The target is the TIR domain of a TIR domain-containing protein from Arabidopsis thaliana.

Target sequence: LSDQVFINFRGDELREIFVNHLELQLRNAGINVFIDTKEQKGRRLQYLFTRIKKSKIALAIFSKRYCESKWCLDELVTMNEQMKEKKLVVIPIFYNVRSDDVKRAANPDGEGNLDGEFSLPFKQLKQNHAGEPERVEGWERALRSVTKRIGFSRSNSKYKHDTDFVLDIVKEVKKQL

Starting minibinder: MIMAYILSRELYRNYRALKEAGKATPDQTQEARDTAAFLRQWAAENGGDPRILRNARKLEAVL

Modelled complex:
């Protein structure tokens, strides 16, 4: 079977401490997973749309390194477009960032005190791309839409270990498939 | 499909600049060719967006 789940994230450390574990448990549950591990320099359109279009579920893993480059956000925009067409279920995952900080970053009126671990890097990324207003607007809209979805926060007190968190995510993925 | 439009416009502009400077490599030319074909296929599957088709034609014209 082709890919069922697309995992959208950034950072080699996050890959090792969390995403590899999540991938293993998804595969143990019989779920085919694609993980975007590197920025694609060539044939990026084909890569991005082929992988996202083939998926039934996308996991958007927000972390403090998520906004280090525009690629995760461009992927998120594509995921949001497929979600609005009801071709993709997007599940937001907040890993060591506050969900209210991500939501605040997405709100255009909320920029007055953006000093959080997600919202500050996002503000800086937008400033660096001020010459691309269509792209920046798409990022903001995608964040607003995706963070309204029912999701998972690692900081929820019911999760003592990453294992508990991963297994809850896997349970939800199985339910949505 | 705003992201498909944005990314294809970016690729076209970059490739055109490389070609005008005489610096386009065969791999970059093949990427541009593959992208034009992909855009036509994408548009056919997703309602024939005229902005997407226009970017495909622009790439084809500089190949």
């Amino acid at each position: 079977l082709s890919d069922q789940v697309f995992i959208n994230f950034r950072g080699d450390e996050l890959r090792e401490i969390f995403v590899n574990h999540l991938e293993l448990q998804l595969r143990n549950a019989g779920i085919n997973v694609f993980i975007d591990t590197k920025e694609q320099k060539g044939r990026r359109l084909q890569y991005l749309f082929t992988r996202i279009k083939k998926s039934k579920i996308a996991l958007a893993i927000f972390s403090k390194r998520y906004c280090e480059s525009k690629w995760c956000l461009d992927e998120l925009v594509t995921m949001n477009e497929q979600m609005k067409e009801k071709k993709l279920v997007v599940i937001p995952i907040f890993y060591n960032v506050r969900s209210d900080d991500v939501k605040r970053a997405a709100n255009p009126d909320g920029e007055g005190n953006l000093d959080g671990e997600f919202s500050l890097p996002f503000k800086q990324l937008k400033q660096n791309h001020a010459g691309e207003p269509e792209r920046v607007e798409g990022w903001e809209r995608a964040l607003r839409s995706v963070t309204k979805r029912i999701g998972f926060s690692r900081s929820n007190s019911k999760y003592k270990h990453d294992t508990d968190f991963v297994l809850d995510i896997v349970k939800e993925v199985k339910k949505q498939l | 499909m705003i992201m498909a439009y944005i990314l294809s416009r970016e690729l076209y502009r970059n490739y055109r600049a490389l070609k005008e400077a005489g610096k386009a490599t065969p791999d970059q030319t093949q990427e541009a060719r593959d992208t034009a074909a992909f855009l036509r296929q994408w548009a056919a599957e997703n309602g024939g967006d005229p902005r997407i088709l226009r970017n495909a034609r622009k790439l084809e014209a500089v190949l």

All structures here are computed, so every effect on binding is a prediction rather than a measurement.

## Mutant 1: M3I, S8A, T25S, D27E

Binder Met3 rests against target Asp74 and Val77 and makes a backbone hydrogen bond to Glu81. Binder Ser8 and Asp27 graze target Leu45 and Arg43, respectively, while binder Thr25 has no lasting contact. Do M3I, S8A, T25S and D27E improve complementarity at the interface?

No, predicted binding worsens, and the starting design remains the running best. Ile3 still meets target Asp74 and Val77, but the backbone bonding to Glu81 shifts from binder positions 2 and 3 to Met1. Branched isoleucine may sit less comfortably at the start of the first helix, though no mutation can be blamed alone.

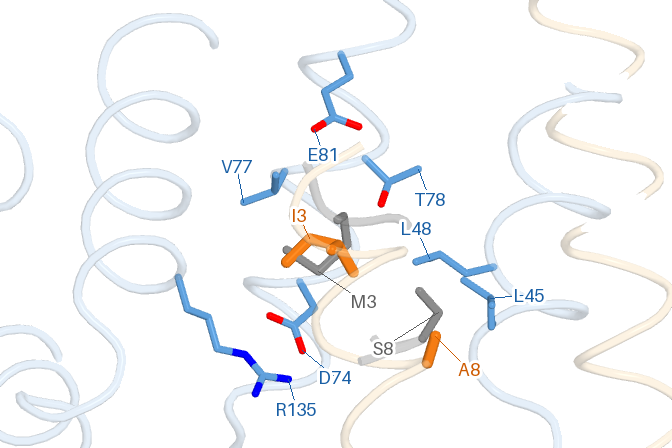
M3I and S8A near target Leu45, Asp74, Val77 and Glu81, with old side chains gray, new ones orange and target residues blue. Only one of the repeated predictions is pictured each time, with dashes for its possible hydrogen bonds; only those that persist from model to model count as bonds in the text.

## Mutant 2: A4M

Ala4, in the binder's first helix, lies against target Phe49. Is the A4M mutant predicted to bind more tightly than the running best?

Yes, it is predicted to bind more tightly and becomes the running best. Met4 reaches target Leu45 as well as Phe49, while binder Met3 gains contact with Phe49 and binder Leu39 with Leu45. The long, flexible side chain probably covers this hydrophobic patch more fully than alanine can.

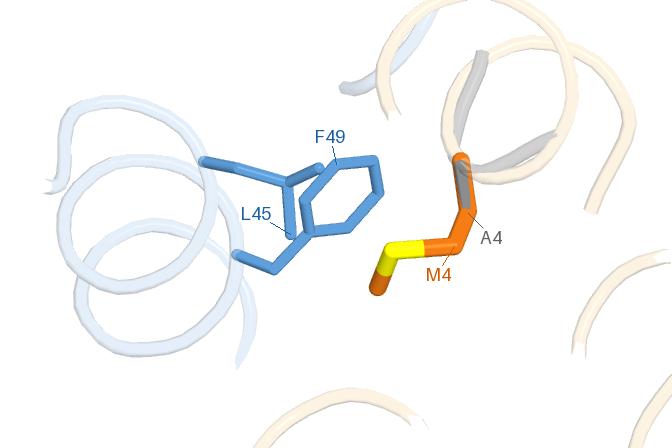
A4M beside target Leu45 and Phe49.

## Mutant 3: I2L

Binder Ile2 makes a backbone hydrogen bond to target Glu81. Is the I2L mutant expected to keep, gain or lose binding?

It is expected to keep it, and the running best is unchanged. Leu2 makes the same bond, which plausibly depends little on side-chain shape. Contacts shift elsewhere with no clear net effect.

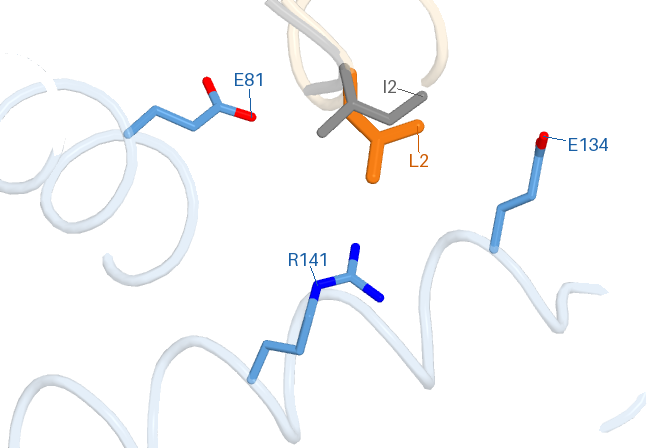
I2L with target Glu81, Glu134 and Arg141.

## Mutant 4: E31Q

Glu31, in the binder's second helix, sits against target Gly42 and Arg43 and hydrogen-bonds to the Arg43 backbone. Does E31Q improve binding?

No, it makes predicted binding far worse and is discarded. The binder can no longer be placed reliably, so its new contacts are unknown. Glutamine is similar in size but neutral, which suggests that negative charge near target Arg43 matters.

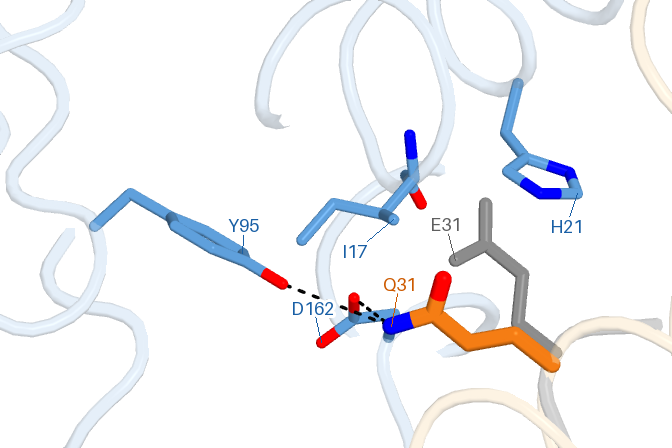
E31Q, with the old binder overlaid on the new pose, near target Ile17, His21, Tyr95 and Asp162.

## Mutant 5: E45D

Binder Glu45, late in the second helix, forms a salt bridge with target Lys53. Does E45D improve the fit to the target?

No, modelled binding is about the same, and Glu45 stays. The shorter aspartate loses the bridge, but binder Asn46 now hydrogen-bonds to target Lys53, and binder Glu31 pairs with target Arg43. These gains may compensate, or the original bridge may contribute little.

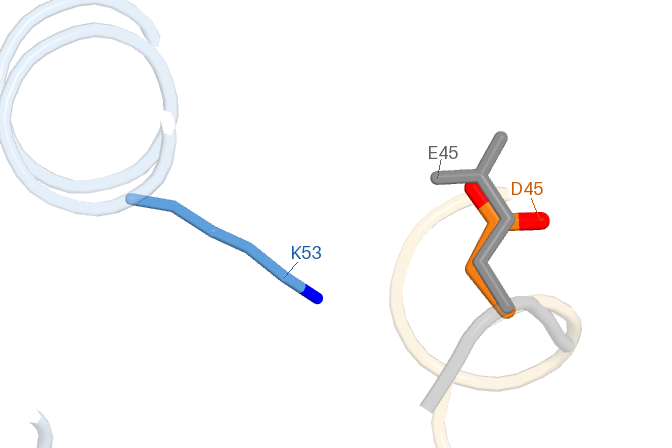
E45D and target Lys53.

## Mutant 6: L7Y, E10D, E31D, L39I

Binder Leu7 and Leu39 both touch target Leu45. Binder Glu10 forms salt bridges with target Lys70 and Arg135, close to Glu132, and binder Glu31 meets target Gly42 and Arg43. With L7Y, E10D, E31D and L39I, does the mutant bind more tightly than the running best?

No; computed binding is weaker, and the set is dropped. Tyr7 spreads across target Leu45, Leu48, Phe49 and Asp74, but Ile39 only brushes Leu45. Asp10 keeps target Arg135 while losing Lys70, and Asp31 retains only target Gly42. The shorter acids may lack the necessary reach, although the mutations' effects cannot be separated.

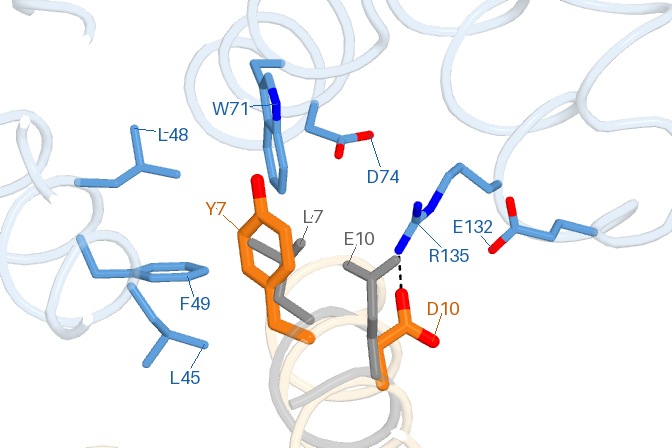
L7Y and E10D among target Leu45, Leu48, Phe49, Asp74, Glu132 and Arg135.

## Mutant 7: M1H, I6Q, E10K, W42F

Binder Met1 contacts target Phe49 and Glu81, and binder Ile6 lies along target Glu134 and Arg135. Binder Glu10 pairs with target Lys70 and Arg135, while binder Trp42 skims Phe49. Should M1H, I6Q, E10K and W42F together preserve, strengthen or weaken binding?

They are predicted to weaken it greatly, and none is kept. No dependable binding arrangement emerges. Lys10 would face positive target residues and Gln6 would replace a nonpolar contact with a polar one, so either could contribute.

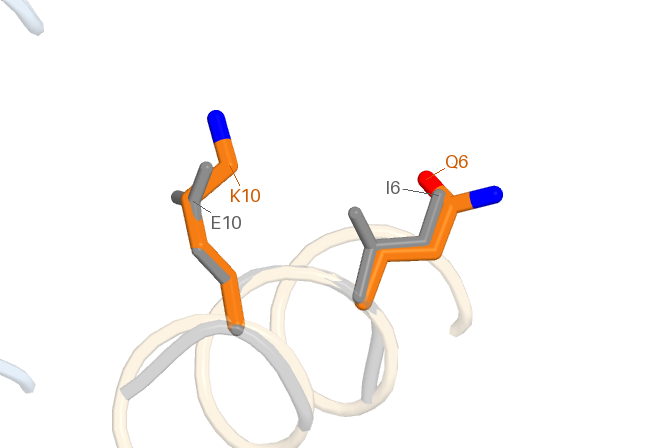
E10K and I6Q, with the old binder superimposed on the new pose.

## Mutant 8: Y5F

Tyr5, in the binder's first helix, has only glancing contact with target Glu134. Does Y5F improve binding?

No, the prediction is roughly neutral, so Tyr5 remains. Phe5 makes no persistent contact, and binder Leu7 slips away from target Leu45. The tyrosine hydroxyl appears to add little.

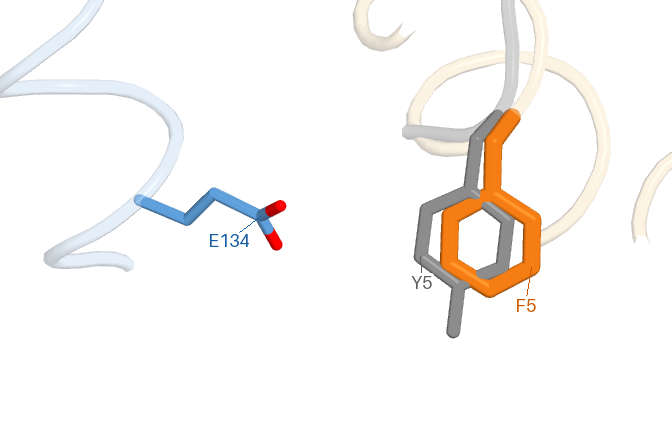
Y5F and target Glu134.

## Mutant 9: E10S

Binder Glu10 bridges to target Lys70 and Arg135, but also lies near the target's negatively charged Glu132. Does E10S improve complementarity here?

No, predicted binding worsens, and Glu10 is retained. The mutant's placement is too uncertain to assign contacts. Serine cannot form salt bridges, so attraction to the basic residues probably outweighs repulsion from target Glu132. This fits the earlier mutants containing E10D and E10K.

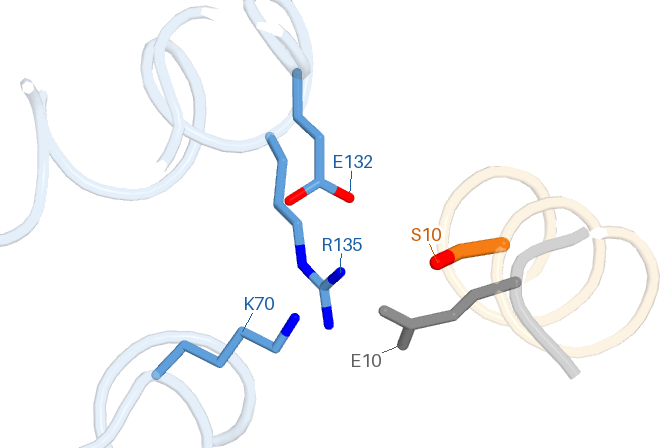
E10S with target Lys70, Glu132 and Arg135.

## Mutant 10: M3Y, M4Y, I6E, F38D

Binder Met3, Met4 and Phe38 gather around target Phe49, between them also covering Leu45, Gln46, Asp74 and Val77. Binder Ile6 leans on target Glu134 and Arg135. Do M3Y, M4Y, I6E and F38D give tighter binding than the running best?

No; predicted binding is far weaker, and the running best stands. There is no trustworthy pose to inspect. Asp38 would put charge against a hydrophobic patch, Glu6 could repel target Glu134, and the tyrosines might crowd the interface, but each explanation is tentative.

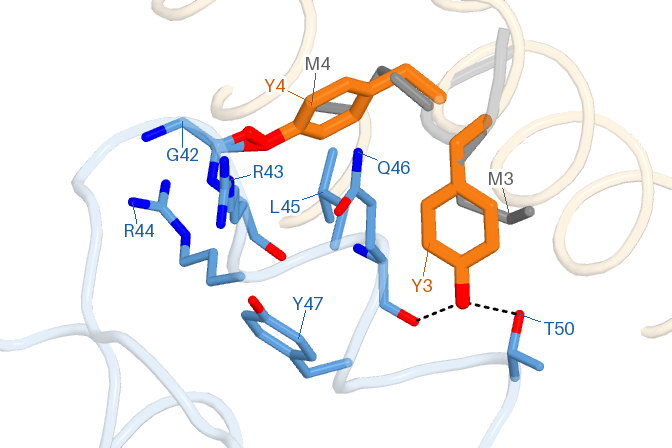
M3Y and M4Y, with the old binder overlaid on the new pose, near target Arg43, Leu45, Gln46 and Tyr47.

## Mutant 11: R9E

Arg9, in the binder's first helix, forms a salt bridge with target Glu134. Is the R9E mutant expected to keep, gain or lose binding?

It is expected to gain binding, and R9E joins A4M in the running best. Glu9 has no stable target partner. Binder Met4 and Leu39 also lose contact with target Leu45, and binder Glu31 loses its hydrogen bond to target Arg43. These contacts do not explain the improvement.

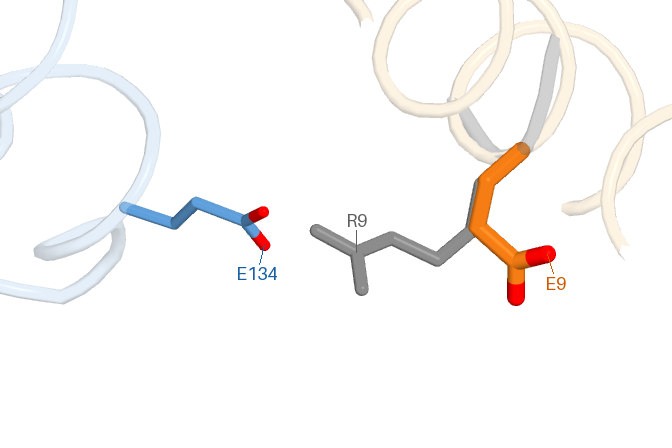
R9E and target Glu134.

## Mutant 12: I2L, E20Q, P50K, K58L

Binder Ile2 has its backbone bond to target Glu81. The binder's Glu20, in the first helix, and Pro50 and Lys58, in the third, have no regular target contact. Do I2L, E20Q, P50K and K58L improve binding?

Yes, predicted binding improves slightly, and all four are carried forward. Leu2 keeps the bond and now touches target Glu134, while binder Leu7 loses contact with target Phe49. I2L was neutral on an earlier running best, so the gain cannot be assigned to it alone.

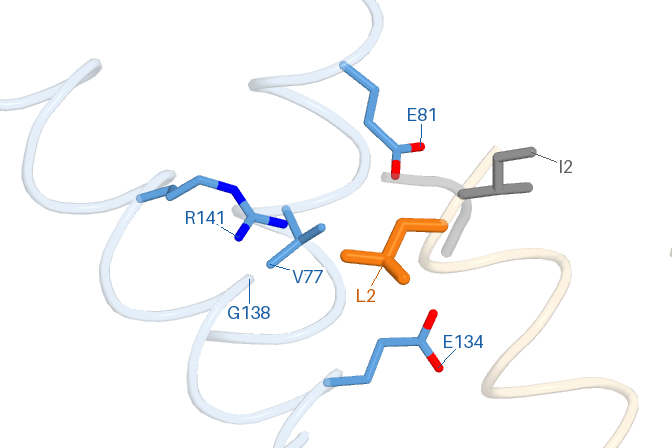
I2L among target Val77, Glu81, Glu134, Gly138 and Arg141.

## Mutant 13: W42F

Trp42, in the binder's second helix, now rests on target Phe49 and Lys53. Does W42F make the surfaces more complementary?

No, computed binding is essentially unchanged, and Trp42 stays. The smaller Phe42 only grazes target Phe49, while binder Asp34 and Thr35 gain hydrogen bonds to target Gln46. These may offset the lost packing, or the large ring may be dispensable.

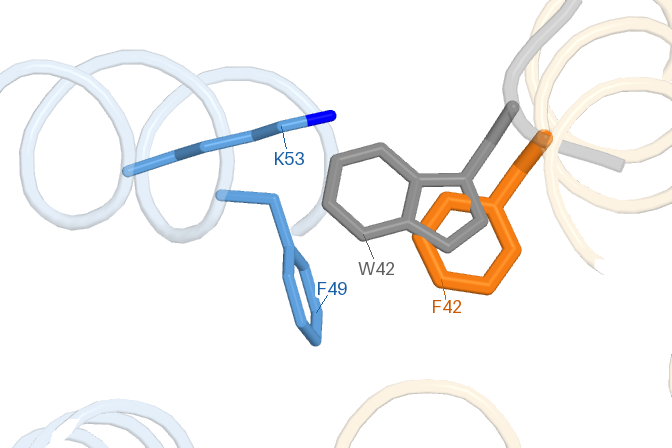
W42F beside target Phe49 and Lys53.

## Mutant 14: L2N, M3Y, I6R, E31N

Binder Leu2 and Met3 make backbone bonds to target Glu81, with Met3 also covering target Phe49, Asp74 and Val77. Binder Ile6 meets target Glu134 and Arg135, and binder Glu31 touches target Gly42. With L2N, M3Y, I6R and E31N, is binding tighter than in the running best?

No; it is predicted to be far weaker, and the mutations are rejected. The binder's position is unresolved. Asn31 removes a negative charge, as E31Q did, and Arg6 could repel target Arg135, but neither is tested alone.

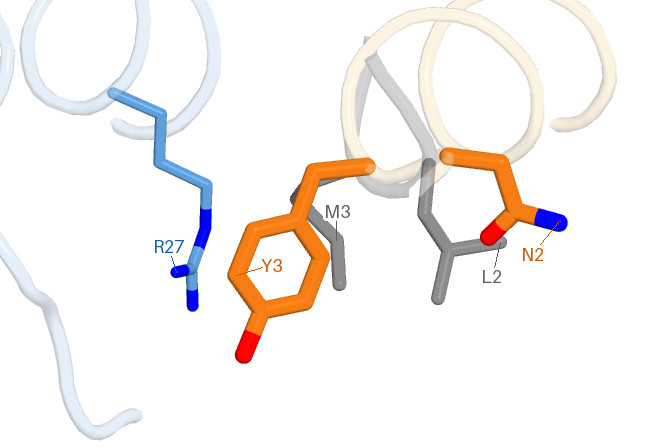
M3Y and L2N, with the old binder superimposed on the new pose, near target Arg27.

## What this target asks of a binder

The best design is mutant 12, which carries I2L, A4M, R9E, E20Q, P50K and K58L. It is predicted to bind far better than the start, with moderate confidence in the modelled interface.

Final sequence: MLMMYILSEELYRNYRALKQAGKATPDQTQEARDTAAFLRQWAAENGGDKRILRNARLLEAVL

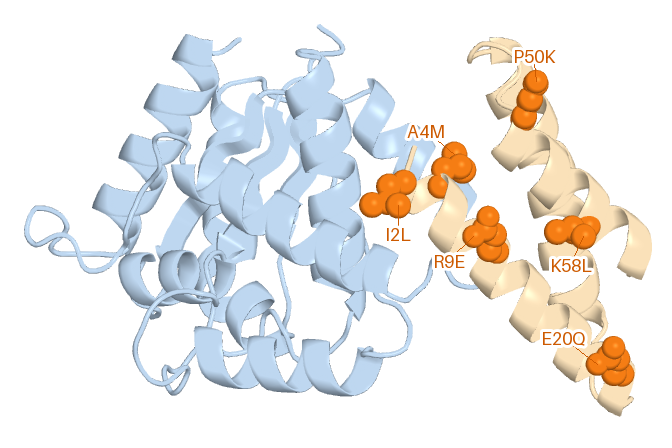
The final complex, with the target pale blue, the binder pale orange and side chains that differ from the start as orange spheres.

The predictions favor hydrophobic coverage of target Leu45, Phe49 and Val77, supplied by binder Met3, Met4, Leu7 and Phe38. The clearest evidence is methionine outperforming alanine at position 4. The binder's first residues also make backbone bonds to target Glu81, and its nonpolar Ile6 lies against target Glu134 and Arg135.

Glutamate is favored at binder position 10, facing target Lys70 and Arg135, and at position 31, beside target Gly42 and Arg43. It also outperforms arginine at position 9, for unclear reasons. Conservative mutations are tolerated at binder positions 2, 5, 42 and 45.

Above all, the predictions argue against removing the negative charge at binder position 10 or 31. Less certainly, because the evidence comes from combined mutations, they disfavor shortening those acids, replacing Met3, or putting polar or charged side chains in place of Ile6 and Phe38.